# Side-chain changes in a minibinder against a peptidase S59 domain

The surface covered by this binder was mostly a stretch of β-strands on a peptidase S59 domain-containing protein from Sordariomycetes fungi. It mixed exposed hydrophobic side chains with small polar residues, several acidic groups and an arginine. Everything said here about structures and binding came from computation, and none of it was measured.

Target sequence: MKVRQPIPAGEYWILPSKEDILAMNKDQRKRVTDLIIGRENVGVIRFKHPIDFTGIDLESLLGGLVILESRSATVYPDSFGLKPPPGEGFNVPASISLENSWPRKKTKGKGLSEEEAKRQVANHIERLKSVEGTRFESYNEEDGTWTFSVNHFSTYNQIIYNN

Starting sequence of the 65-residue minibinder: QRRIRFSIQDGDRIKDVEILHMARLRRRRDDDGDDVWTLVAWALVRDEGAPEWTLERLTLRFRAQ

Modelled complex:
């Protein structure tokens, strides 16, 4: 029997590129604009305000301050230390997209009618819209990509639908 | 790093696209011998000339001769 296997999380990527960030002087690092951090097979965070990189290097950032794992995005994990107030550091408004955010029960309901499948997806979207602290933007039914906005980061952003 | 930007026709609308990260690029040859390309990428997308960009995961299929 063939079991659907999750695709392993891949490498992180970042824009501006690592090379561009390394070339920034101290003043430029205090105000990095258009920052986007992604991880292959996981998702993307688009920071919507300038970022203060003071005291943060790439080794501490990717997989440390920002953690992207299957159906989960975390900025300022508890292990990193105190999170700055909203609007400071990386704690700014952002758009987050997470791949493979499928309805959980769909994998067990292979014989669903078209109407049952539509209802399952509609219920899933309503659940995504109810996630506390987020503003729903979209759900792509073809690839399971869930996109939402946050005004700041909290530990609840580690909570992905798991029911 | 080199930017990849282009416009696409989506019905009556023209959309600007900026590729951020290419997740997959695959080529298949169809029954007529033409190459059919599939690009999966994270991109910024907007209606042509609009001030705001939206982050999207795109799948684009196109035929090349």
């Amino acid at each position: 029997m063939k079991v659907r296997q999750p695709i392993p999380a891949g490498e992180y990527w970042i824009l501006p590129s690592k090379e561009d960030i390394l070339a920034m002087n101290k003043d430029q690092r205090k105000r990095v604009t258009d920052l986007i951090i992604g991880r292959e097979n996981v998702g993307v965070i688009r920071f919507k305000h300038p970022i203060d990189f003071t005291g943060i290097d790439l080794e501490s950032l990717l997989g440390g301050l920002v953690i992207l794992e299957s159906r989960s995005a975390t900025v300022y994990p508890d292990s990193f230390g105190l999170k700055p107030p909203p609007g400071e550091g990386f704690n700014v408004p952002a758009s987050i997209s997470l791949e493979n955010s499928w309805p959980r029960k769909k994998t067990k309901g292979k014989g669903l009618s078209e109407e049952e499948a539509k209802r399952q997806v509609a219920n899933h979207i309503e659940r995504l819209k109810s996630v506390e602290g987020t503003r729903f933007e979209s759900y792509n039914e073809e690839d399971g990509t869930w996109t939402f906005s946050v005004n700041h980061f909290s530990t609840y952003n580690q909570i992905i639908y798991n029911n | 790093q080199r930017r990849i930007r282009f416009s696409i026709q989506d019905g009556d609308r023209i959309k600007d696209v900026e590729i951020l990260h290419m997740a997959r690029l695959r080529r298949r040859r169809d029954d007529d011998g033409d190459d059919v390309w599939t690009l999966v990428a994270w991109a910024l997308v907007r209606d042509e000339g609009a001030p705001e960009w939206t982050l999207e995961r795109l799948t684009l299929r196109f035929r090349a001769q």

The starting binder met the target mainly through three strands. On strand 2, L20 lay against target W13, L15 and I36, while H21 touched target W13 and hydrogen-bonded to E40. Strand 3 placed W42 across target W13, G43, V44, S97, E99 and T145, and L44 against target R46. On strand 4, L55 touched target V44 and R46, and R57 formed salt bridges with target E99 and D143. The backbone of binder W53, in a loop, hydrogen-bonded to target R46.

All substitutions were made in the binder. Each trial was compared with the parent sequence, meaning the best design up to that point.

Trial 1. With L20F and L55K, predicted binding was much weaker. No reliable bound structure emerged. Both leucines had rested on hydrophobic parts of the target, and L55 also touched target R46. Phenylalanine may have been too bulky and lysine may have been repelled by the arginine, but the effects could not be separated.

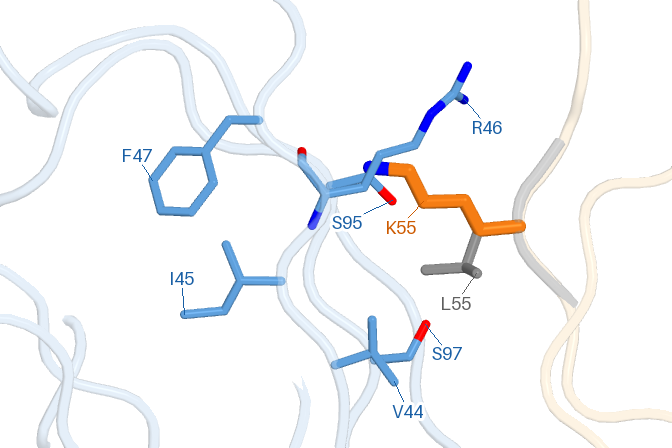
L55K overlaid on the parent's pose near target V44, R46, S95 and S97, with the old side chain gray, the new one orange and target residues blue. Throughout, dashed lines are the polar contacts of just the one model drawn; the description keeps to bonds found in a majority of the models.

Trial 2. The pair Q1Y and H21L was computed to be highly unfavorable. The binder had no dependable placement. Q1, in the N-terminal loop, had only grazed target S17, whereas H21 had hydrogen-bonded to target E40. Leucine cannot make that bond, so H21L seemed the likelier cause.

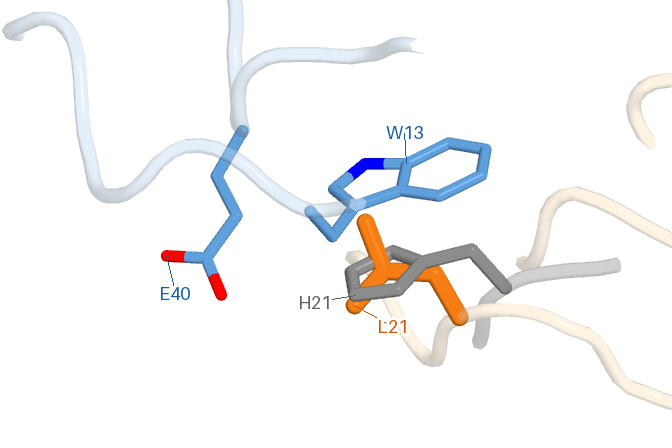
H21L with target W13 and E40.

Trial 3. Q1S was predicted to be neutral. The glancing contact with target S17 disappeared, and serine found no consistent partner. The glutamine had apparently contributed little, and the parent sequence was retained.

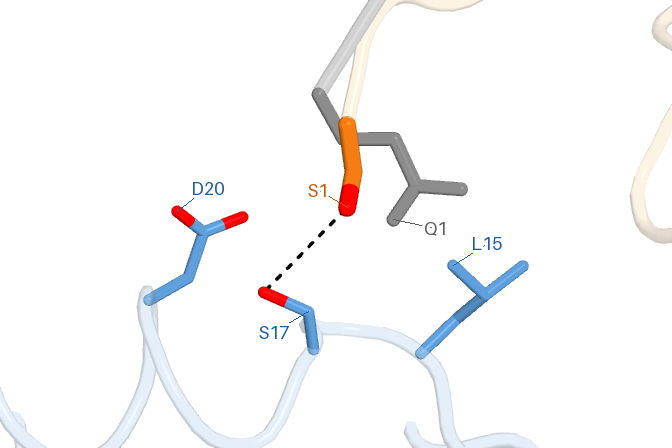
Q1S near target L15, S17 and D20.

Trial 4. Combining H21L with L44E made the modelled interaction much weaker. The binding mode became uncertain. A glutamate at position 44 could in principle have paired with target R46, which the leucine had touched, but any such gain did not rescue a design that also lacked the histidine's bond to target E40.

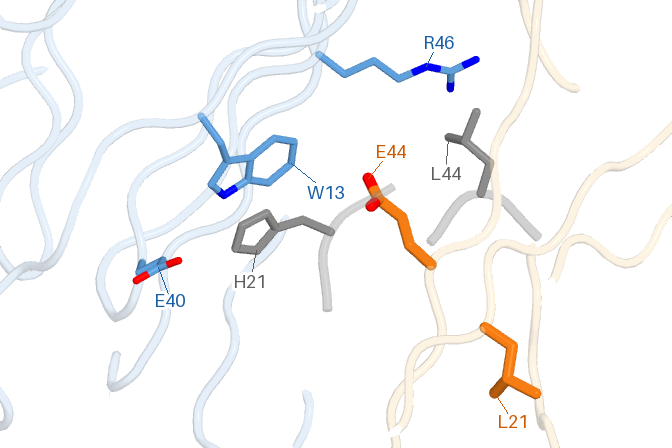
L44E and H21L overlaid on the parent's pose, with target W13, E40 and R46.

Trial 5. After W42V and R57L, predicted affinity decreased sharply. No convincing complex was obtained. Valine offered far less surface than the tryptophan that had spread over target V44, S97 and their neighbors, and leucine could not reproduce the salt bridges to target E99 and D143. Either loss could have been responsible.

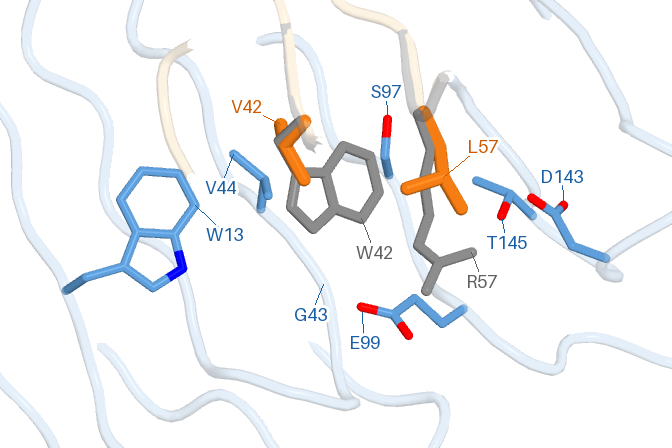
W42V and R57L overlaid on the parent's pose, with target W13, V44, S97, E99 and D143.

Trial 6. H21Q was predicted to be deleterious. Glutamine still touched target W13 but lost both the packing and the hydrogen bond with E40. Elsewhere, binder W42 gained a hydrogen bond to target E99, and binder L55 left target R46. Polarity alone appeared insufficient at position 21, perhaps because the rigid histidine ring held its donor in the right place.

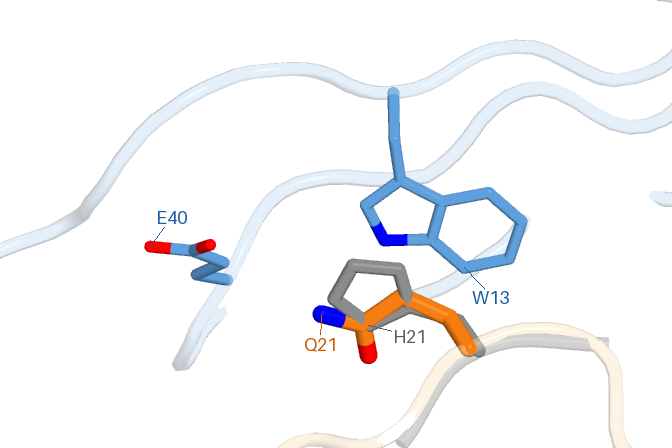
H21Q with target W13 and E40.

Trial 7. With W42F, predicted binding was stronger. The smaller ring kept target V44, S97 and E99 while giving up W13, G43 and T145. Binder R57 now reached target T145, and binder L55 traded target R46 for S95. Phenylalanine may have let its neighbors settle more comfortably, although the contacts did not fully explain the gain. This design became the parent sequence.

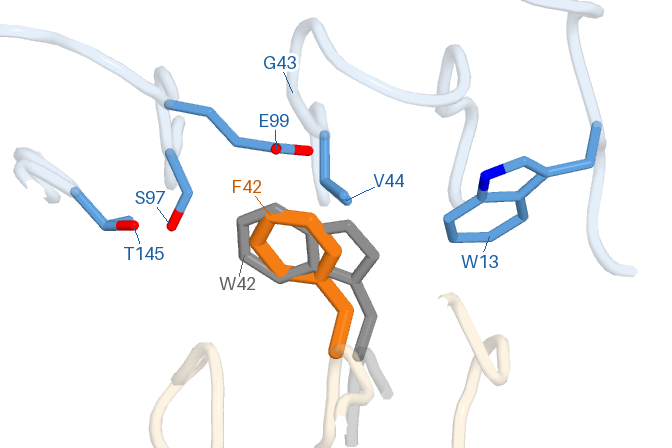
W42F among target W13, G43, V44, S97, E99 and T145.

Trial 8. Q1E together with R57H was computed to be unfavorable. In this parent, Q1 hydrogen-bonded to target D20, and glutamate, which shares that residue's negative charge, lost the contact. H57 touched target T145 and hydrogen-bonded to D143, but the salt bridges to E99 and D143 were gone. Binder F42 picked up target G43. The shorter, mostly uncharged histidine was the more plausible culprit, though it was not tested alone.

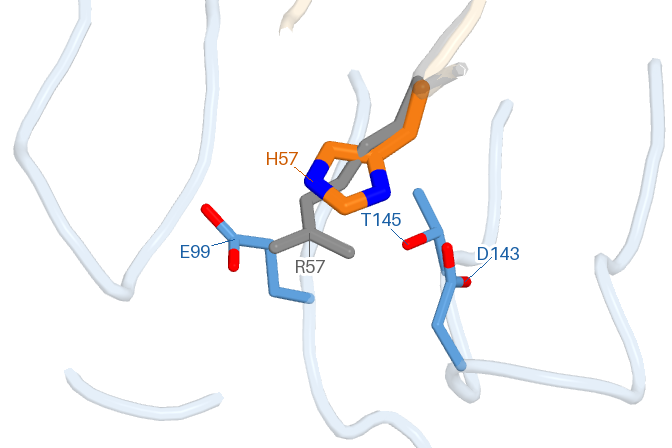
R57H with target E99, D143 and T145.

Trial 9. Q1S, now in the F42 background, left predicted affinity essentially unchanged. Serine only brushed target D20, where glutamine had made a hydrogen bond. That bond, at a probably flexible chain end, seemed to be worth little. The parent sequence kept Q1.

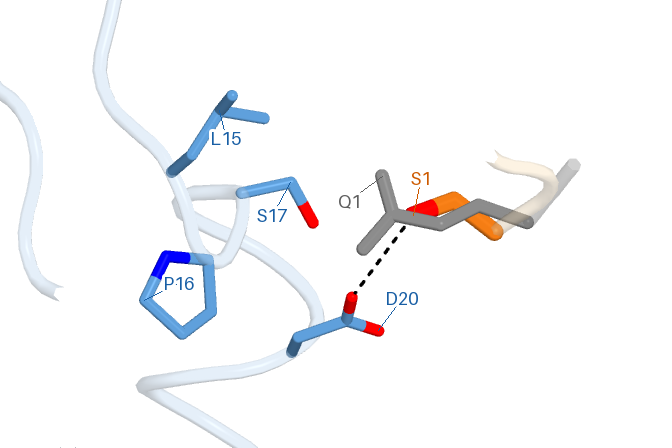
Q1S near target L15, P16, S17 and D20.

Trial 10. R57V was predicted to be strongly deleterious. With this substitution alone, the binder could no longer be placed reliably. Arginine had lain against target E99 and T145 and formed salt bridges with E99 and D143. Valine has neither its reach nor its charge, and both probably mattered on this acidic patch.

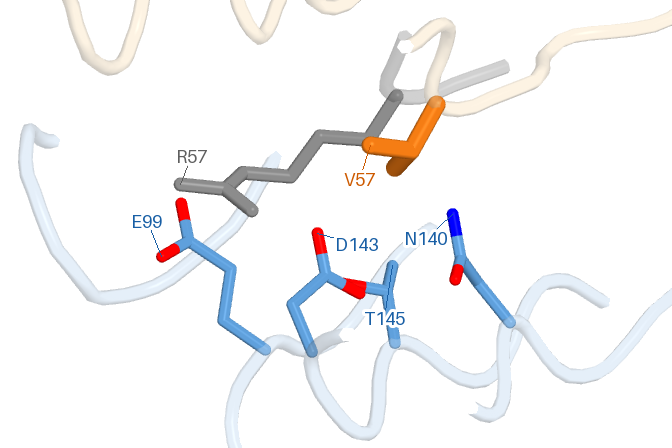
R57V with target E99, N140, D143 and T145.

Trial 11. The modelled interaction got weaker with Q1S and L20V. Serine again made only a faint contact with target D20, and since Q1S alone had been neutral, L20V was the probable cause. Valine kept target L15 and I36 and added W13, while binder H21 gained a hydrogen bond to target W13. These contacts did not explain the decline, though the shorter, β-branched side chain may have fitted less snugly.

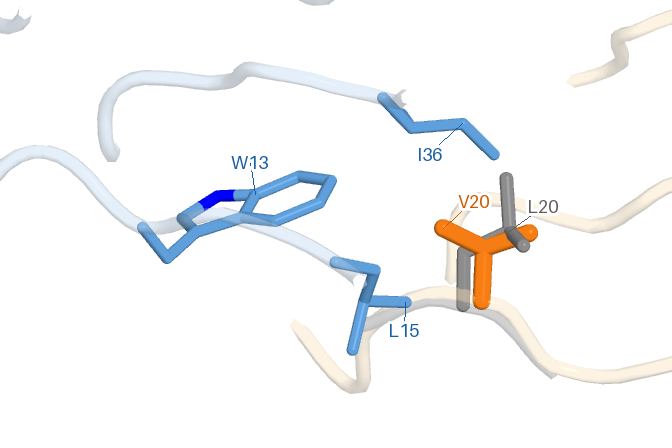
L20V against target W13, L15 and I36.

Trial 12. Q1R and H21I gave a large decrease in predicted affinity. Arginine scarcely reached target D20 despite their opposite charges, and the glutamine's hydrogen bond was lost. Isoleucine stayed against target W13 but lost E40. As with H21Q, touching the tryptophan seemed insufficient without the bond to the glutamate, although Q1R may have contributed.

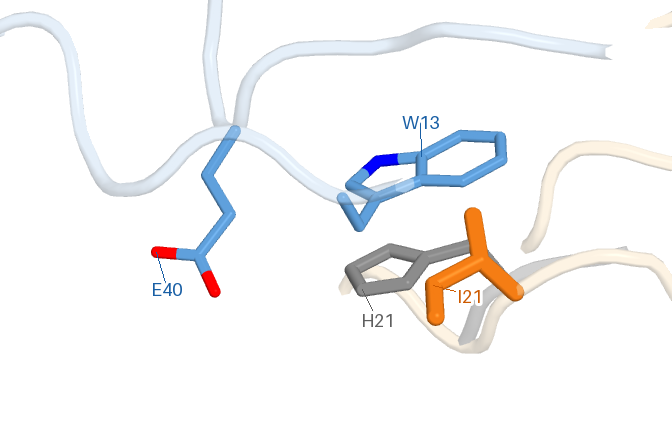
H21I with target W13 and E40.

Trial 13. For H21W with F42L, predicted binding was far weaker. No trustworthy bound arrangement was found. Tryptophan brought a much larger ring to the histidine's place beside target W13 and E40, while leucine removed the flat aromatic face from target V44, S97 and E99. Crowding, poorer packing or both could have been at work.

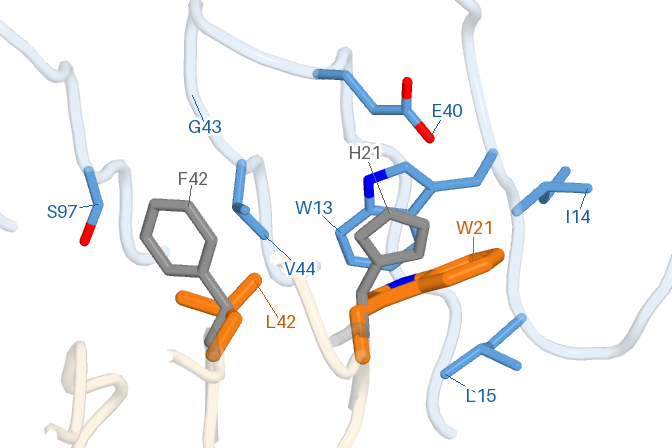
H21W and F42L overlaid on the parent's pose, with target W13, E40, V44 and S97.

Trial 14. L44Y and L55G were together computed to be very unfavorable. The binder's position was left unresolved. Tyrosine added bulk where L44 had met target R46, and glycine removed the side chain that had covered target V44, S95 and S97. Glycine also tends to destabilize β-strands, so the binder's own sheet may have suffered.

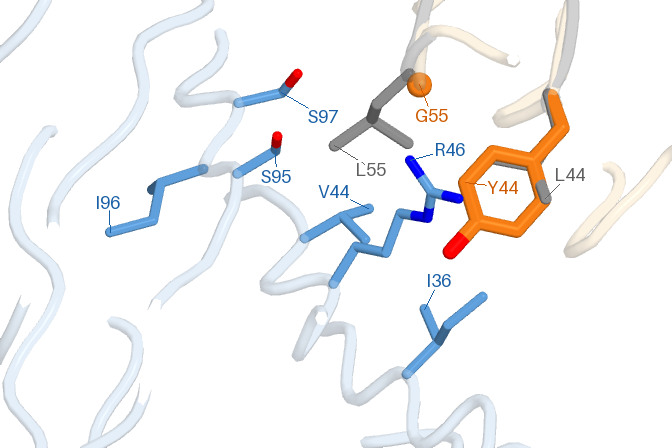
L55G and L44Y overlaid on the parent's pose, with target V44, R46, S95, I96 and S97.

Trial 15. Predicted affinity decreased with F42H and R57M. Histidine kept target V44 and E99 and added a hydrogen bond to E99, but lost S97. Methionine lay against target E99 and T145 much as arginine had, without the salt bridges. This suggested that length could preserve packing at position 57 without replacing the charge, though F42H may have shared the blame.

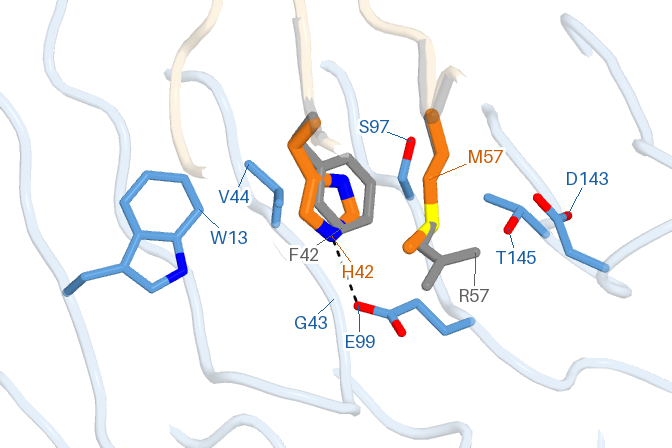
F42H and R57M with target V44, S97, E99, D143 and T145.

Trial 16. L20Y made the modelled interaction far weaker. No credible complex remained. Leucine had fitted against target L15 and I36, both aliphatic, and a large, rigid ring with a polar tip probably could not be accommodated there. The result also made L20F a plausible contributor in trial 1.

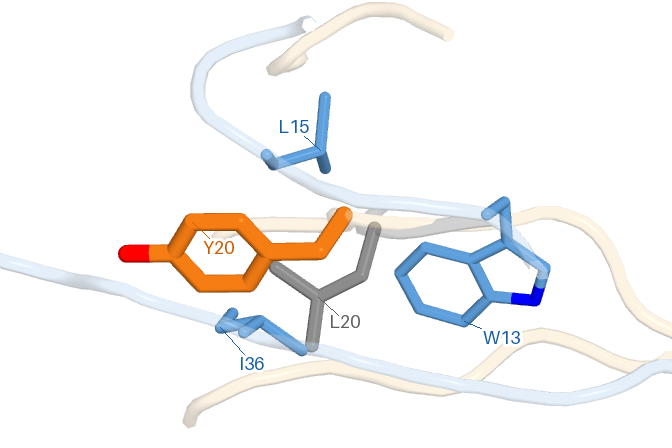
L20Y with target W13, L15 and I36.

Trial 17. L55F was predicted to be highly deleterious. The ring kept target V44 but exchanged S95 and S97 for R46, and the whole binder shifted. Binder L20 came away from target L15 and I36, and binder F42 left target S97. Both H21 and F42 of the binder made new interactions with target W13, which did not compensate. Extra bulk at position 55 appeared to disturb packing across the interface.

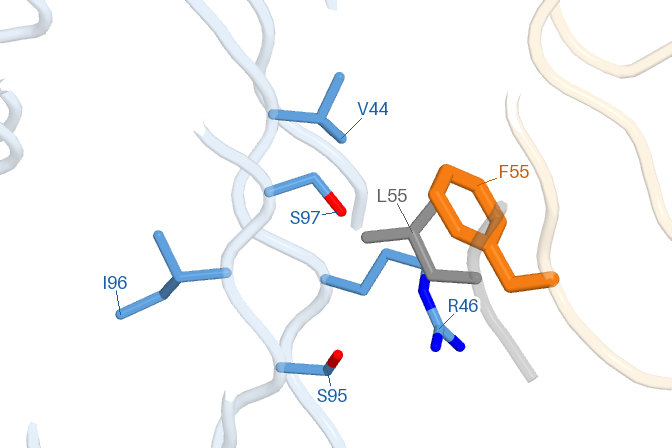
L55F with target V44, R46, S95, I96 and S97.

Trial 18. I19L with A23K, both on strand 2, was predicted to be beneficial. Position 19 had no consistent target contact before or after. Alanine 23 had none either, but lysine formed salt bridges with target E40 and E99. Binder H21 stopped packing against E40 while keeping its hydrogen bond, and binder R57 moved its packing from E99 to D143 while keeping its salt bridges. The added charge was the likely source of the gain, although I19L was not tested separately. Both substitutions entered the parent sequence.

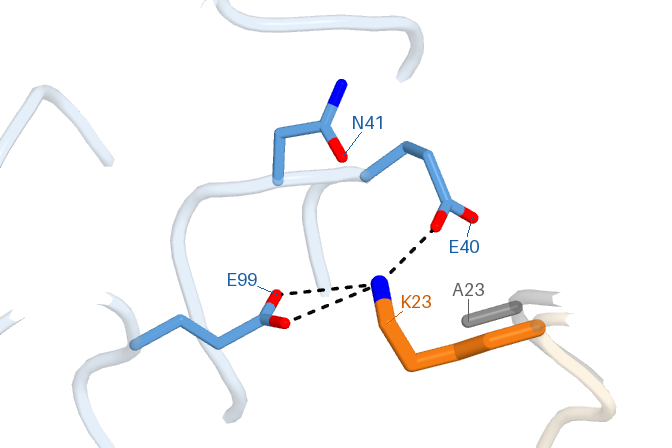
A23K with target E40, N41 and E99.

Trial 19. With R3M and L20Q, predicted binding was much weaker. Loop residue 3 went from skimming target D34 to lying against L15, while glutamine 20 lost L15 and kept I36. Binder L55 left target S95 and I96 for R46, and binder H21 gained a hydrogen bond to target W13. A polar amide probably suited the hydrophobic patch poorly, though the effect of R3M was not isolated.

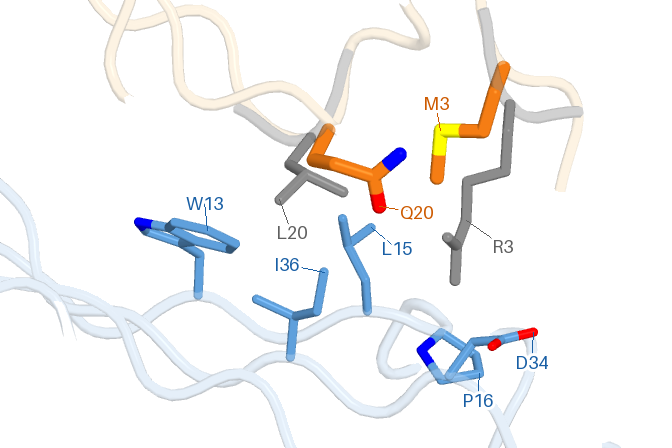
L20Q and R3M with target W13, L15, P16, D34 and I36.

The best design overall came from trial 18 and carried I19L, A23K and W42F. Its predicted binding was stronger than that of the starting sequence, and its interface was modelled with confidence.

Final sequence: QRRIRFSIQDGDRIKDVELLHMKRLRRRRDDDGDDVWTLVAFALVRDEGAPEWTLERLTLRFRAQ

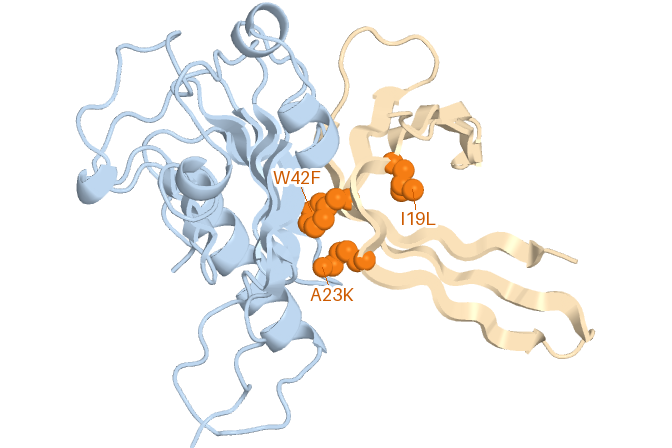
The final complex, with the target pale blue, the binder pale orange and side chains that differ from the start shown as orange spheres.

The predictions favored a binder with medium-sized hydrophobic side chains on the target's exposed strands. Leucine suited position 20, against target L15 and I36, and position 55, against target V44, S95, I96 and S97. At position 42, phenylalanine was preferred to tryptophan over target V44, S97 and E99. Binder L44 and the W53 backbone held target R46, although position 44 was only changed alongside other substitutions and W53 was never varied.

For the target's acidic residues, the predictions favored long, positively charged side chains and a well-placed hydrogen bond: R57 paired with E99 and D143, K23 paired with E40 and E99, and H21 bonded to E40 while resting on W13. Binder position 1 appeared to matter little. The changes to avoid, on this computed evidence, were aromatic rings at positions 20 and 55, a smaller or polar residue at 20, replacement of H21, and loss of the positive charge at 57.